Side-chain edits in a minibinder against PARP15-like isoform X2

The target is protein mono-ADP-ribosyltransferase PARP15-like isoform X2, from Euteleostomi.

Target sequence: MEVRNNHQNNEKRLFHGTSEDTVPIINESGFNRSYAGKNAAYYGNGSYFAVKADYSAQDTYSKPNANGEKFMYLCRVLTGDYTKGQANMIAPPPKGGSGVHMYDSVVDDKIPPSMFIVFHDTQAYPEYLITFK

Starting minibinder sequence: SVTVYFAPFRKNEKRFLKKLPKKVRKQVKKMRKRLPKKVRKALKKGDLEKAAEIIIIASDEIEDYIEANAKFARPIIRRYRRNQ

Structure prediction before any mutation:
Amino acid sequence: MEVRNNHQNNEKRLFHGTSEDTVPIINESGFNRSYAGKNAAYYGNGSYFAVKADYSAQDTYSKPNANGEKFMYLCRVLTGDYTKGQANMIAPPPKGGSGVHMYDSVVDDKIPPSMFIVFHDTQAYPEYLITFK
Amino acid sequence: SVTVYFAPFRKNEKRFLKKLPKKVRKQVKKMRKRLPKKVRKALKKGDLEKAAEIIIIASDEIEDYIEANAKFARPIIRRYRRNQ
């Protein structure tokens, strides 16, 4: 992880919709690399977080269980310095110049961004679980 | 409904709360106990953004209270806010 302790103003409260069977995994292990790999999508195998609760509340992300219940985490995410993502990433891109410093997260093509993707286990922390219908 | 985790200490919450002065621990538990009721009211109206806002405000208030009233916990809360 390249994020420094002084990046507290680069932290965001973001949402992660999930299925009921995944809830115990996230509660136990957070958003570790094993979980991220199972949820890989267009931007690759990072962990995906939405800016708006309503975005994460879509059934595609917050999948209803047999009783119609849906599950969403409100998370703290160290988004830091970010740039537009590209397909099939395994890590954020370099910040240019030296190539020593990497971006901390990537975003979708929306302006402003609607989604952040992070690639390191310690960048996201599930704070609250919201159960809703 | 909402399942509330005390963010700095998700897996170790009980241990952290036991380290707080008894008066501070009791107030934190009281503040957290009221949170599900407020969130449930917003969820019944279908207002997920309001529910999230209520959670965020309450979370910040609890952290502020601990920071102000548990001197030895102050660096822990500040580190959590920077490093999480």

All structures and binding outcomes described here are computed predictions, with no laboratory measurement behind them.

Round 1. L48A and E63L both alter helix 3 of the binder, where L48 rests against target F132 and E63 forms a salt bridge with target R76. Computed binding drops far below that of the starting design, which remains the reference. The variant has no reliable bound position. Removing a hydrophobic contact and a charge pair together probably costs too much, though their shares cannot be separated.

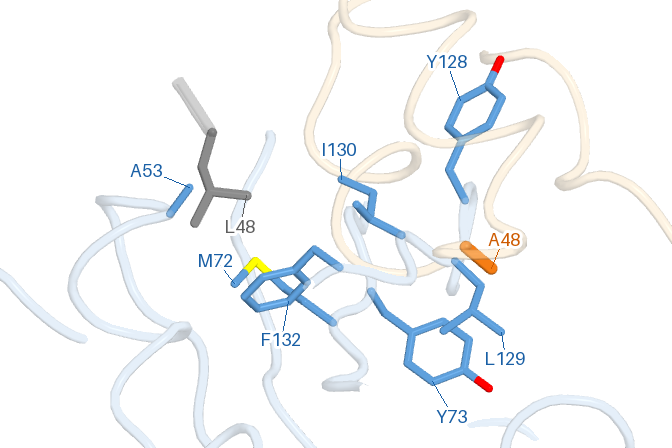
Binder edit L48A near target A53, I130 and F132, with the old side chain gray, the new one orange and target residues blue. Throughout, dashed lines are the polar contacts of just the one model drawn; some don't hold up in repeat predictions, and the text doesn't count them.

Round 2. The edits are E49R, I55T and R81K. Binder E49 hydrogen-bonds to the backbone of target A53 and D54, I55 lies against target L74, Y128 and I130, and R81 sits near the like charge of target R76. The modelled interface deteriorates severely, leaving no trustworthy contacts. Either the charge reversal or a polar threonine in a hydrophobic patch could be responsible.

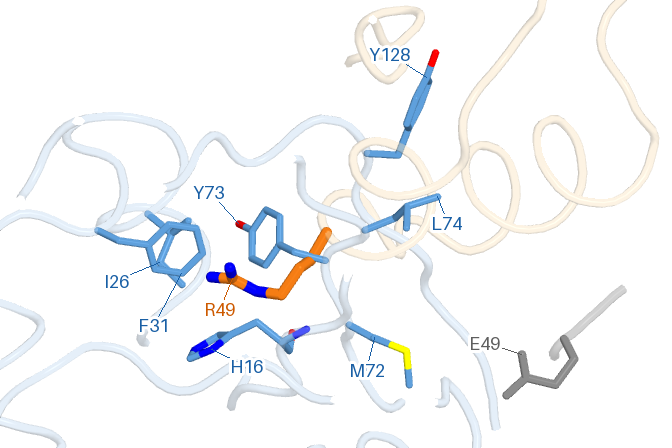
Binder edit E49R, shown with target M72, Y73 and L74.

Round 3. R10H changes a loop residue that grazes target Y125, and E49I replaces the glutamate bonded to the target backbone. This is a much poorer predicted binder, and it cannot be placed with confidence. Isoleucine has no side-chain hydrogen bonds to offer, a plausible cause, although the histidine may contribute.

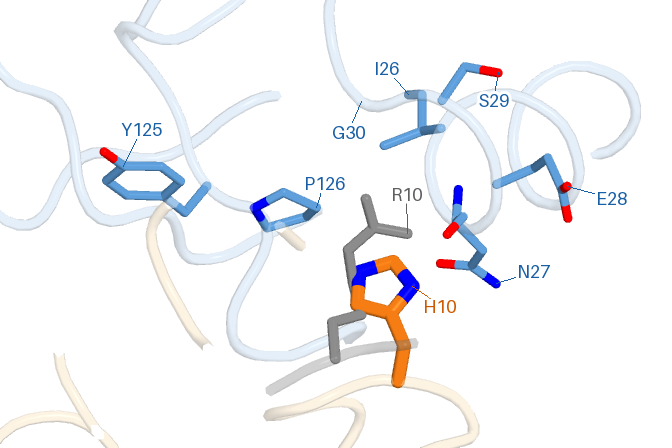
Binder edit R10H, shown with target N27, E28 and Y125.

Round 4. F6W alters a strand residue with no consistent target partner, while L43F alters a helix 2 residue touching target I130. Computed binding is about level, and neither edit is kept. Binder W6 meets target Y128, F43 meets target F132, and S1 gains a backbone hydrogen bond with target K133. These added contacts bring no evident benefit.

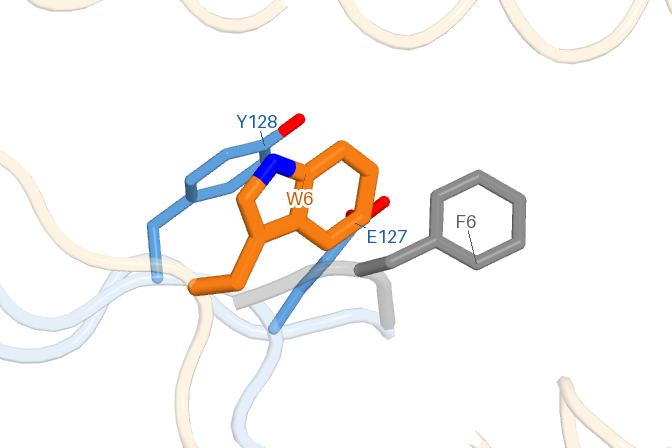
Binder edit F6W beside target E127 and Y128.

Round 5. F9L, at a loop position brushing target Y125, accompanies I55V, in the patch formed by target L74, Y128 and I130. Computed binding goes down steeply, and no dependable arrangement emerges. Valine is only one carbon smaller than isoleucine, so the patch may need close filling, but the lost aromatic ring could also matter.

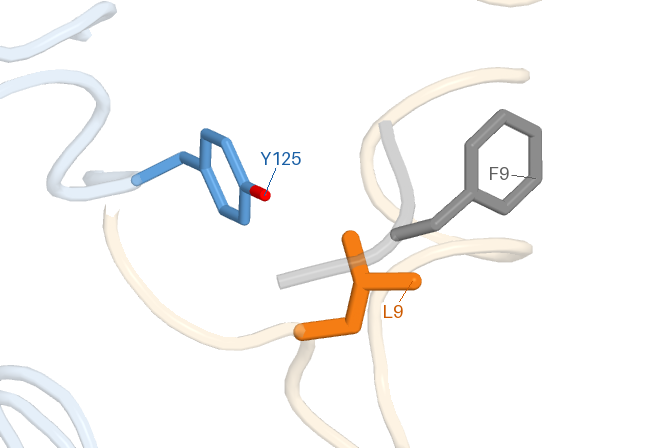
Binder edit F9L beside target Y125.

Round 6. L35I changes a helix 2 contact with target Y128, and E49Y changes the partner of target A53 and D54. The result is a far poorer predicted binder with no settled position. Arginine, isoleucine and tyrosine at binder position 49 have now all accompanied large losses, suggesting a need for the carboxylate, though none comes alone.

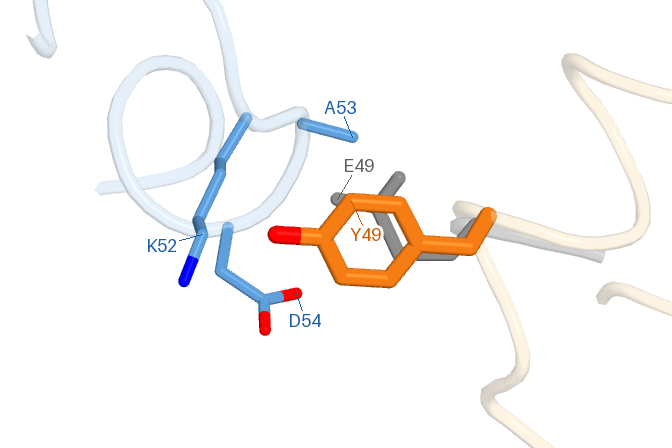
Binder edit E49Y beside target K52, A53 and D54.

Round 7. Y5T shortens a strand residue that hydrogen-bonds to target N27 and leans on target Y128. The modelled interface fares about as well as before, and the reference stands. Binder T5 only skims target L129, while R10 gains a hydrogen bond to target Y125 and L43 leaves target I130. The tyrosine ring appears dispensable.

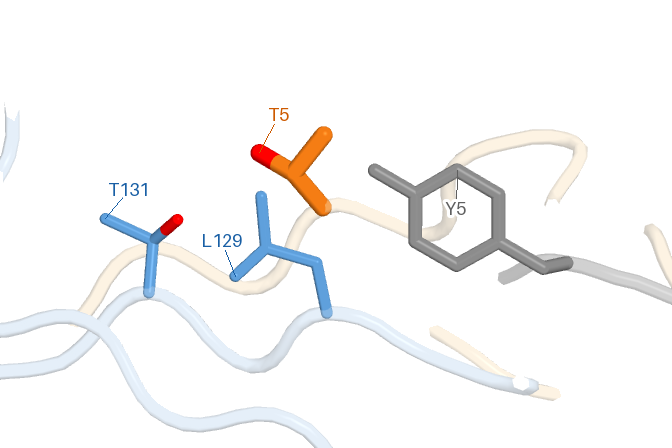
Binder edit Y5T beside target L129 and T131.

Round 8. E63N replaces the glutamate that pairs with target R76 and lies near the like charge of target E127. Computed binding goes down. The shorter, neutral asparagine finds no lasting partner. Since this edit comes alone, it suggests that the salt bridge is worth more than relief from the neighbouring negative charge.

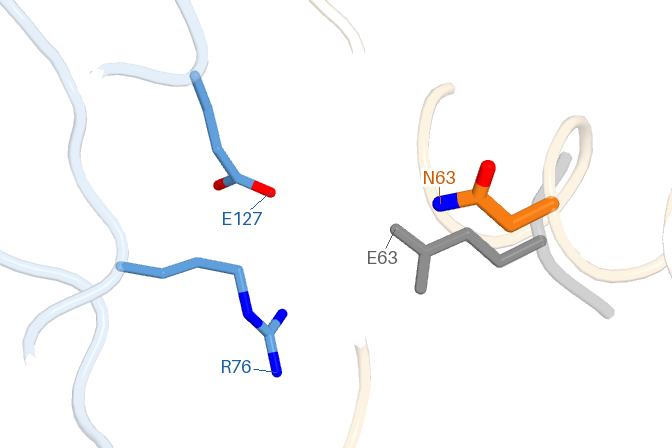
Binder edit E63N beside target R76 and E127.

Round 9. Y5R, E49K and S59A alter three hydrogen-bonding residues: Y5 bonds to target N27, E49 to target A53 and D54, and S59 to target E127 and Y128. The modelled interface deteriorates sharply, and the binder's placement becomes uncertain. This again fits a preference for glutamate at position 49, but the missing serine hydroxyl and added arginine are also candidates.

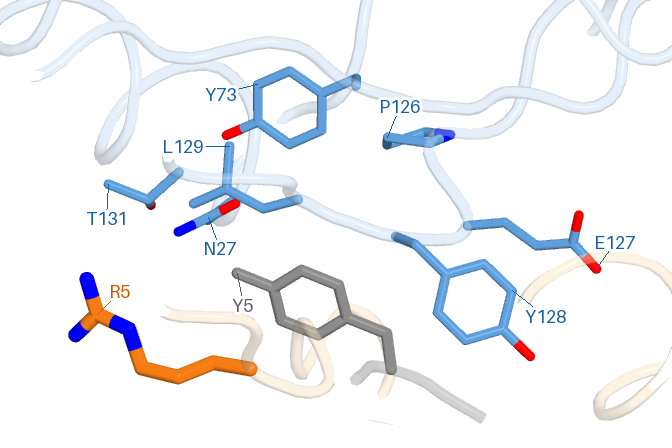
Binder edit Y5R, shown with target N27, Y128 and L129.

Round 10. T3Y, L48K and Y80H arrive together. Binder T3 lightly touches target Y128 and L129, L48 contacts target F132, and Y80, in helix 4, contacts target Y125. The variant is a much poorer predicted binder, without a credible complex to inspect. A charged lysine at a hydrophobic contact is one likely burden among the three changes.

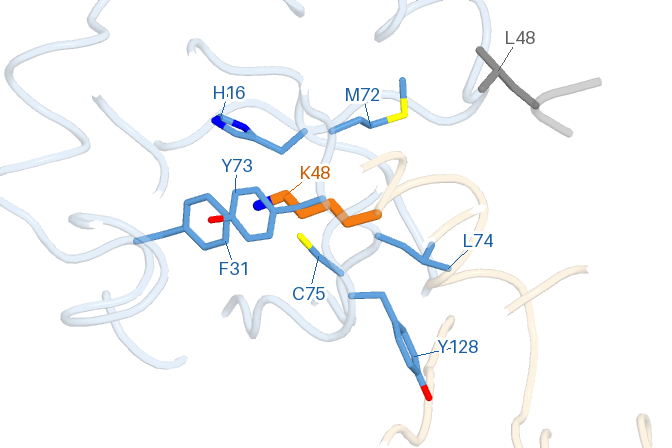
Binder edit L48K, shown with target M72, L74 and Y128.

Round 11. L48A and A52S change the helix 3 residues facing target F132 and F15, respectively, and R82L changes one just reaching target L78. Computed binding falls a long way, with no well-defined pose. Trimming the leucine and adding a hydroxyl nearby may spoil the fit to the two aromatic rings, though neither effect is isolated.

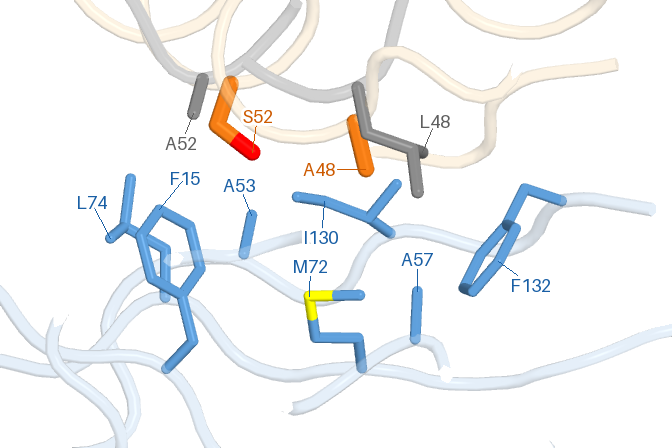
Binder edits L48A and A52S near target F15, M72 and F132.

Round 12. L48I exchanges the leucine against target F132 for its isomer. The modelled interface improves, and this variant becomes the reference. Binder I48 keeps the old contact and also reaches target A53, D54 and M72. Branching closer to the backbone seems to fit the same hydrophobic volume more snugly between the target's helix and strands.

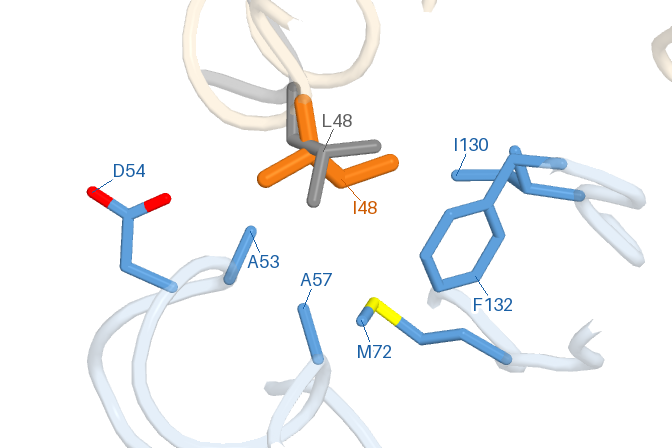
Binder edit L48I among target A53, D54, M72 and F132.

Round 13. I56M puts a longer, more flexible side chain where helix 3 meets target R13 and L74. Computed binding scarcely moves, so isoleucine stays. The binder shifts on the target, yet M56 touches the same two residues, suggesting that either hydrophobic side chain can serve.

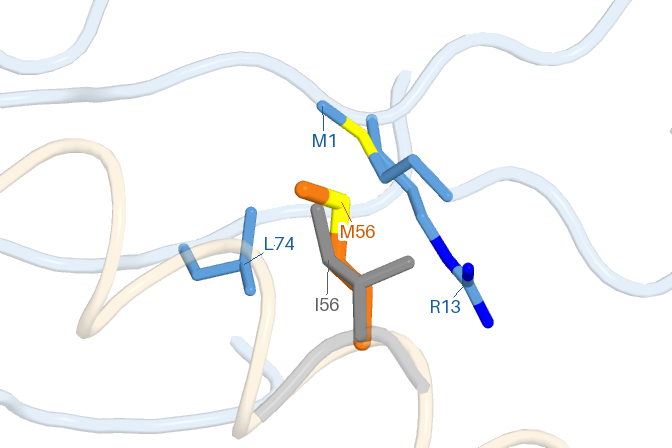
Binder edit I56M near target M1, R13 and L74.

Round 14. The edits are Y5N, A7L and L43Y. In the current reference, Y5 only grazes target E127 to L129, loop residue A7 brushes target N27 and P126, and L43 rests on target I130 and F132. This is a better predicted binder, and all three edits pass into the reference. In a shifted pose, N5 and L7 make backbone hydrogen bonds with target L129 and E127, respectively, and L7 nestles against target Y73 and P126 to L129. Binder Y43 touches target F132 and, like binder S1, bonds to the backbone of target K133. Fuller pairing between the two proteins' strands probably outweighs a new approach of binder D47 to the like-charged target D54, but the credit belongs to the set.

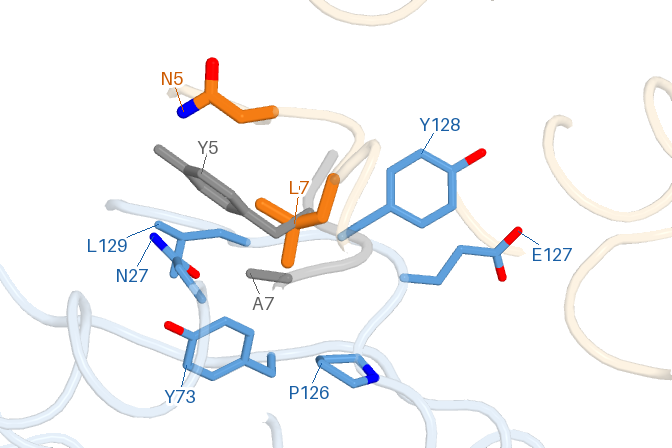
Binder edits A7L and Y5N near target Y73 and P126 to L129.

Round 15. I56M, facing target R13 and L74, returns with R81K, at an arginine that now forms a salt bridge with target E11. Computed binding holds roughly steady, and the reference is unchanged. Binder M56 adds target F15, K81 has no stable partner, E49 loses its packing with target D54, and S59 loses a hydrogen bond to target R13. The gain and losses may cancel, or each may matter little.

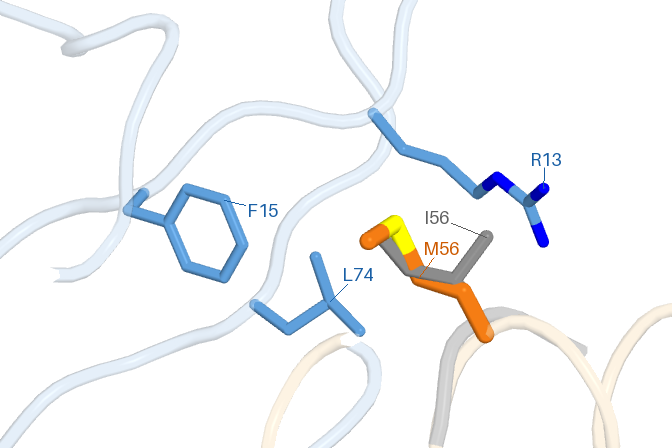
Binder edit I56M near target R13, F15 and L74.

Round 16. L7A and Y43L restore two starting residues, alongside E63Y. Binder L7 spans target Y73 and P126 to L129, Y43 engages target F132 and K133, and E63 pairs with target R76. The modelled interface deteriorates greatly. The binder moves, A7 and Y63 make only glancing contacts, L43 returns to target I130, and S1 loses its bond to target K133. Weakening the strand pairing and the salt bridge at once probably explains the size of the loss.

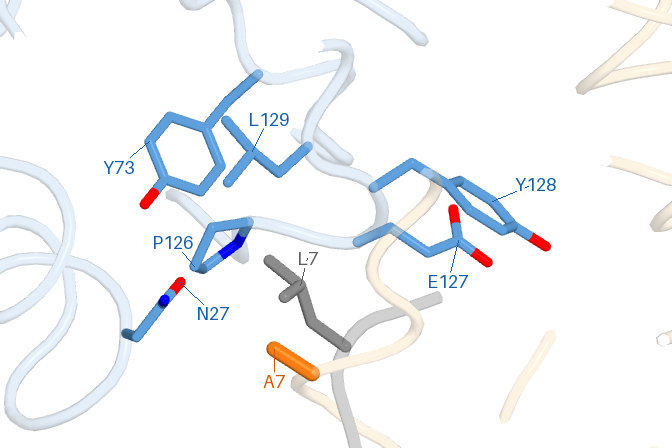
Binder edit L7A near target N27, Y73 and E127.

Round 17. T3N alters a strand residue whose backbone pairs with target T131. The variant is a comparable predicted binder and is not carried forward. Asparagine makes the same hydrogen bond, presumably because that interaction does not use the side chain.

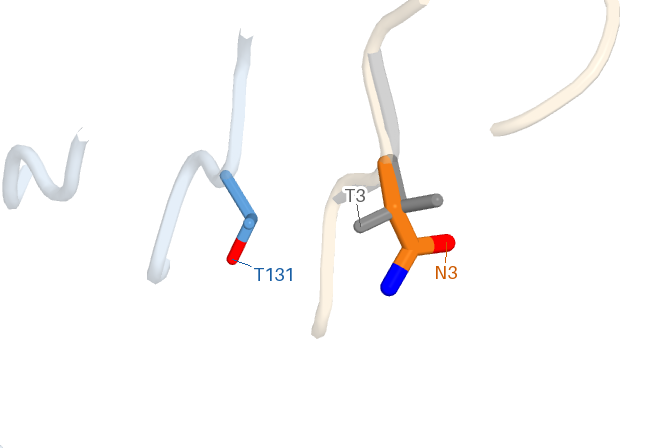
Binder edit T3N beside target T131.

Round 18. T3N, opposite target T131, is now combined with P8G, at a loop proline with no regular target contact. Computed binding goes up, and both edits are kept. Binder N3 retains its backbone pairing, while the G8 backbone hydrogen-bonds to target Y125. Binder R10 gains a hydrogen bond to the backbone of target E28, and R81 a salt bridge with target E127. Since T3N alone changes little, glycine is the likelier cause, perhaps by freeing the loop to settle against the target.

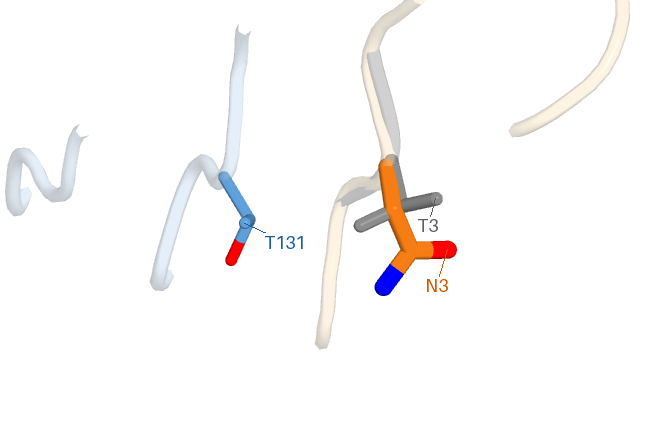
Binder edit T3N, shown with target T131.

The best design is that of round 18, a far better predicted binder than the start, with a confidently modelled interface. It carries T3N, Y5N, A7L, P8G, L43Y and L48I.

Final sequence: SVNVNFLGFRKNEKRFLKKLPKKVRKQVKKMRKRLPKKVRKAYKKGDIEKAAEIIIIASDEIEDYIEANAKFARPIIRRYRRNQ

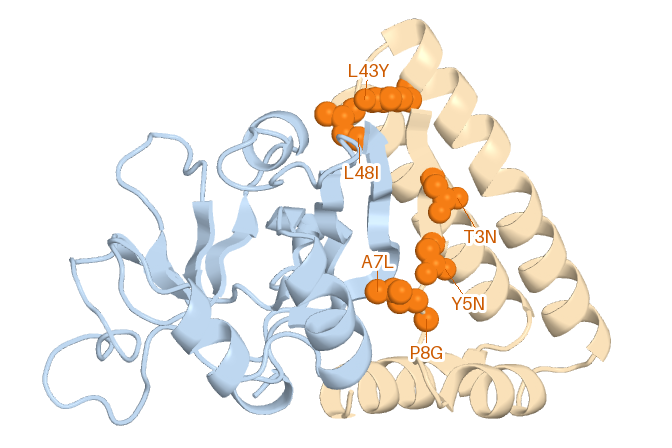
The final complex, with the target pale blue, the binder pale orange and side chains that differ from the start as orange spheres.

The predictions favor a binder that pairs its backbone along the target's last strand, with binder positions 1, 3, 5 and 7 opposite target K133, T131, L129 and E127. Positions 3 and 5 accept small polar side chains. Leucine at 7, asparagine at 5 and tyrosine at 43 are favored as a group, and a flexible glycine at 8 appears to help.

On binder helix 3, they favor closely fitted hydrophobic residues: isoleucine at 48 against target F132, alanine at 52 against target F15, isoleucine at 55 against target L74, Y128 and I130, and isoleucine or methionine at 56. Around these, binder D60 and E63 pair with target R13 and R76, S59 hydrogen-bonds to both arginines, and E49 bonds to the target backbone.

The predictions argue most directly against giving up the glutamate at binder position 63. On the weaker evidence of combined edits, they also discourage replacing E49, shrinking or charging position 48, shrinking position 55, and adding polarity at 52 or 55.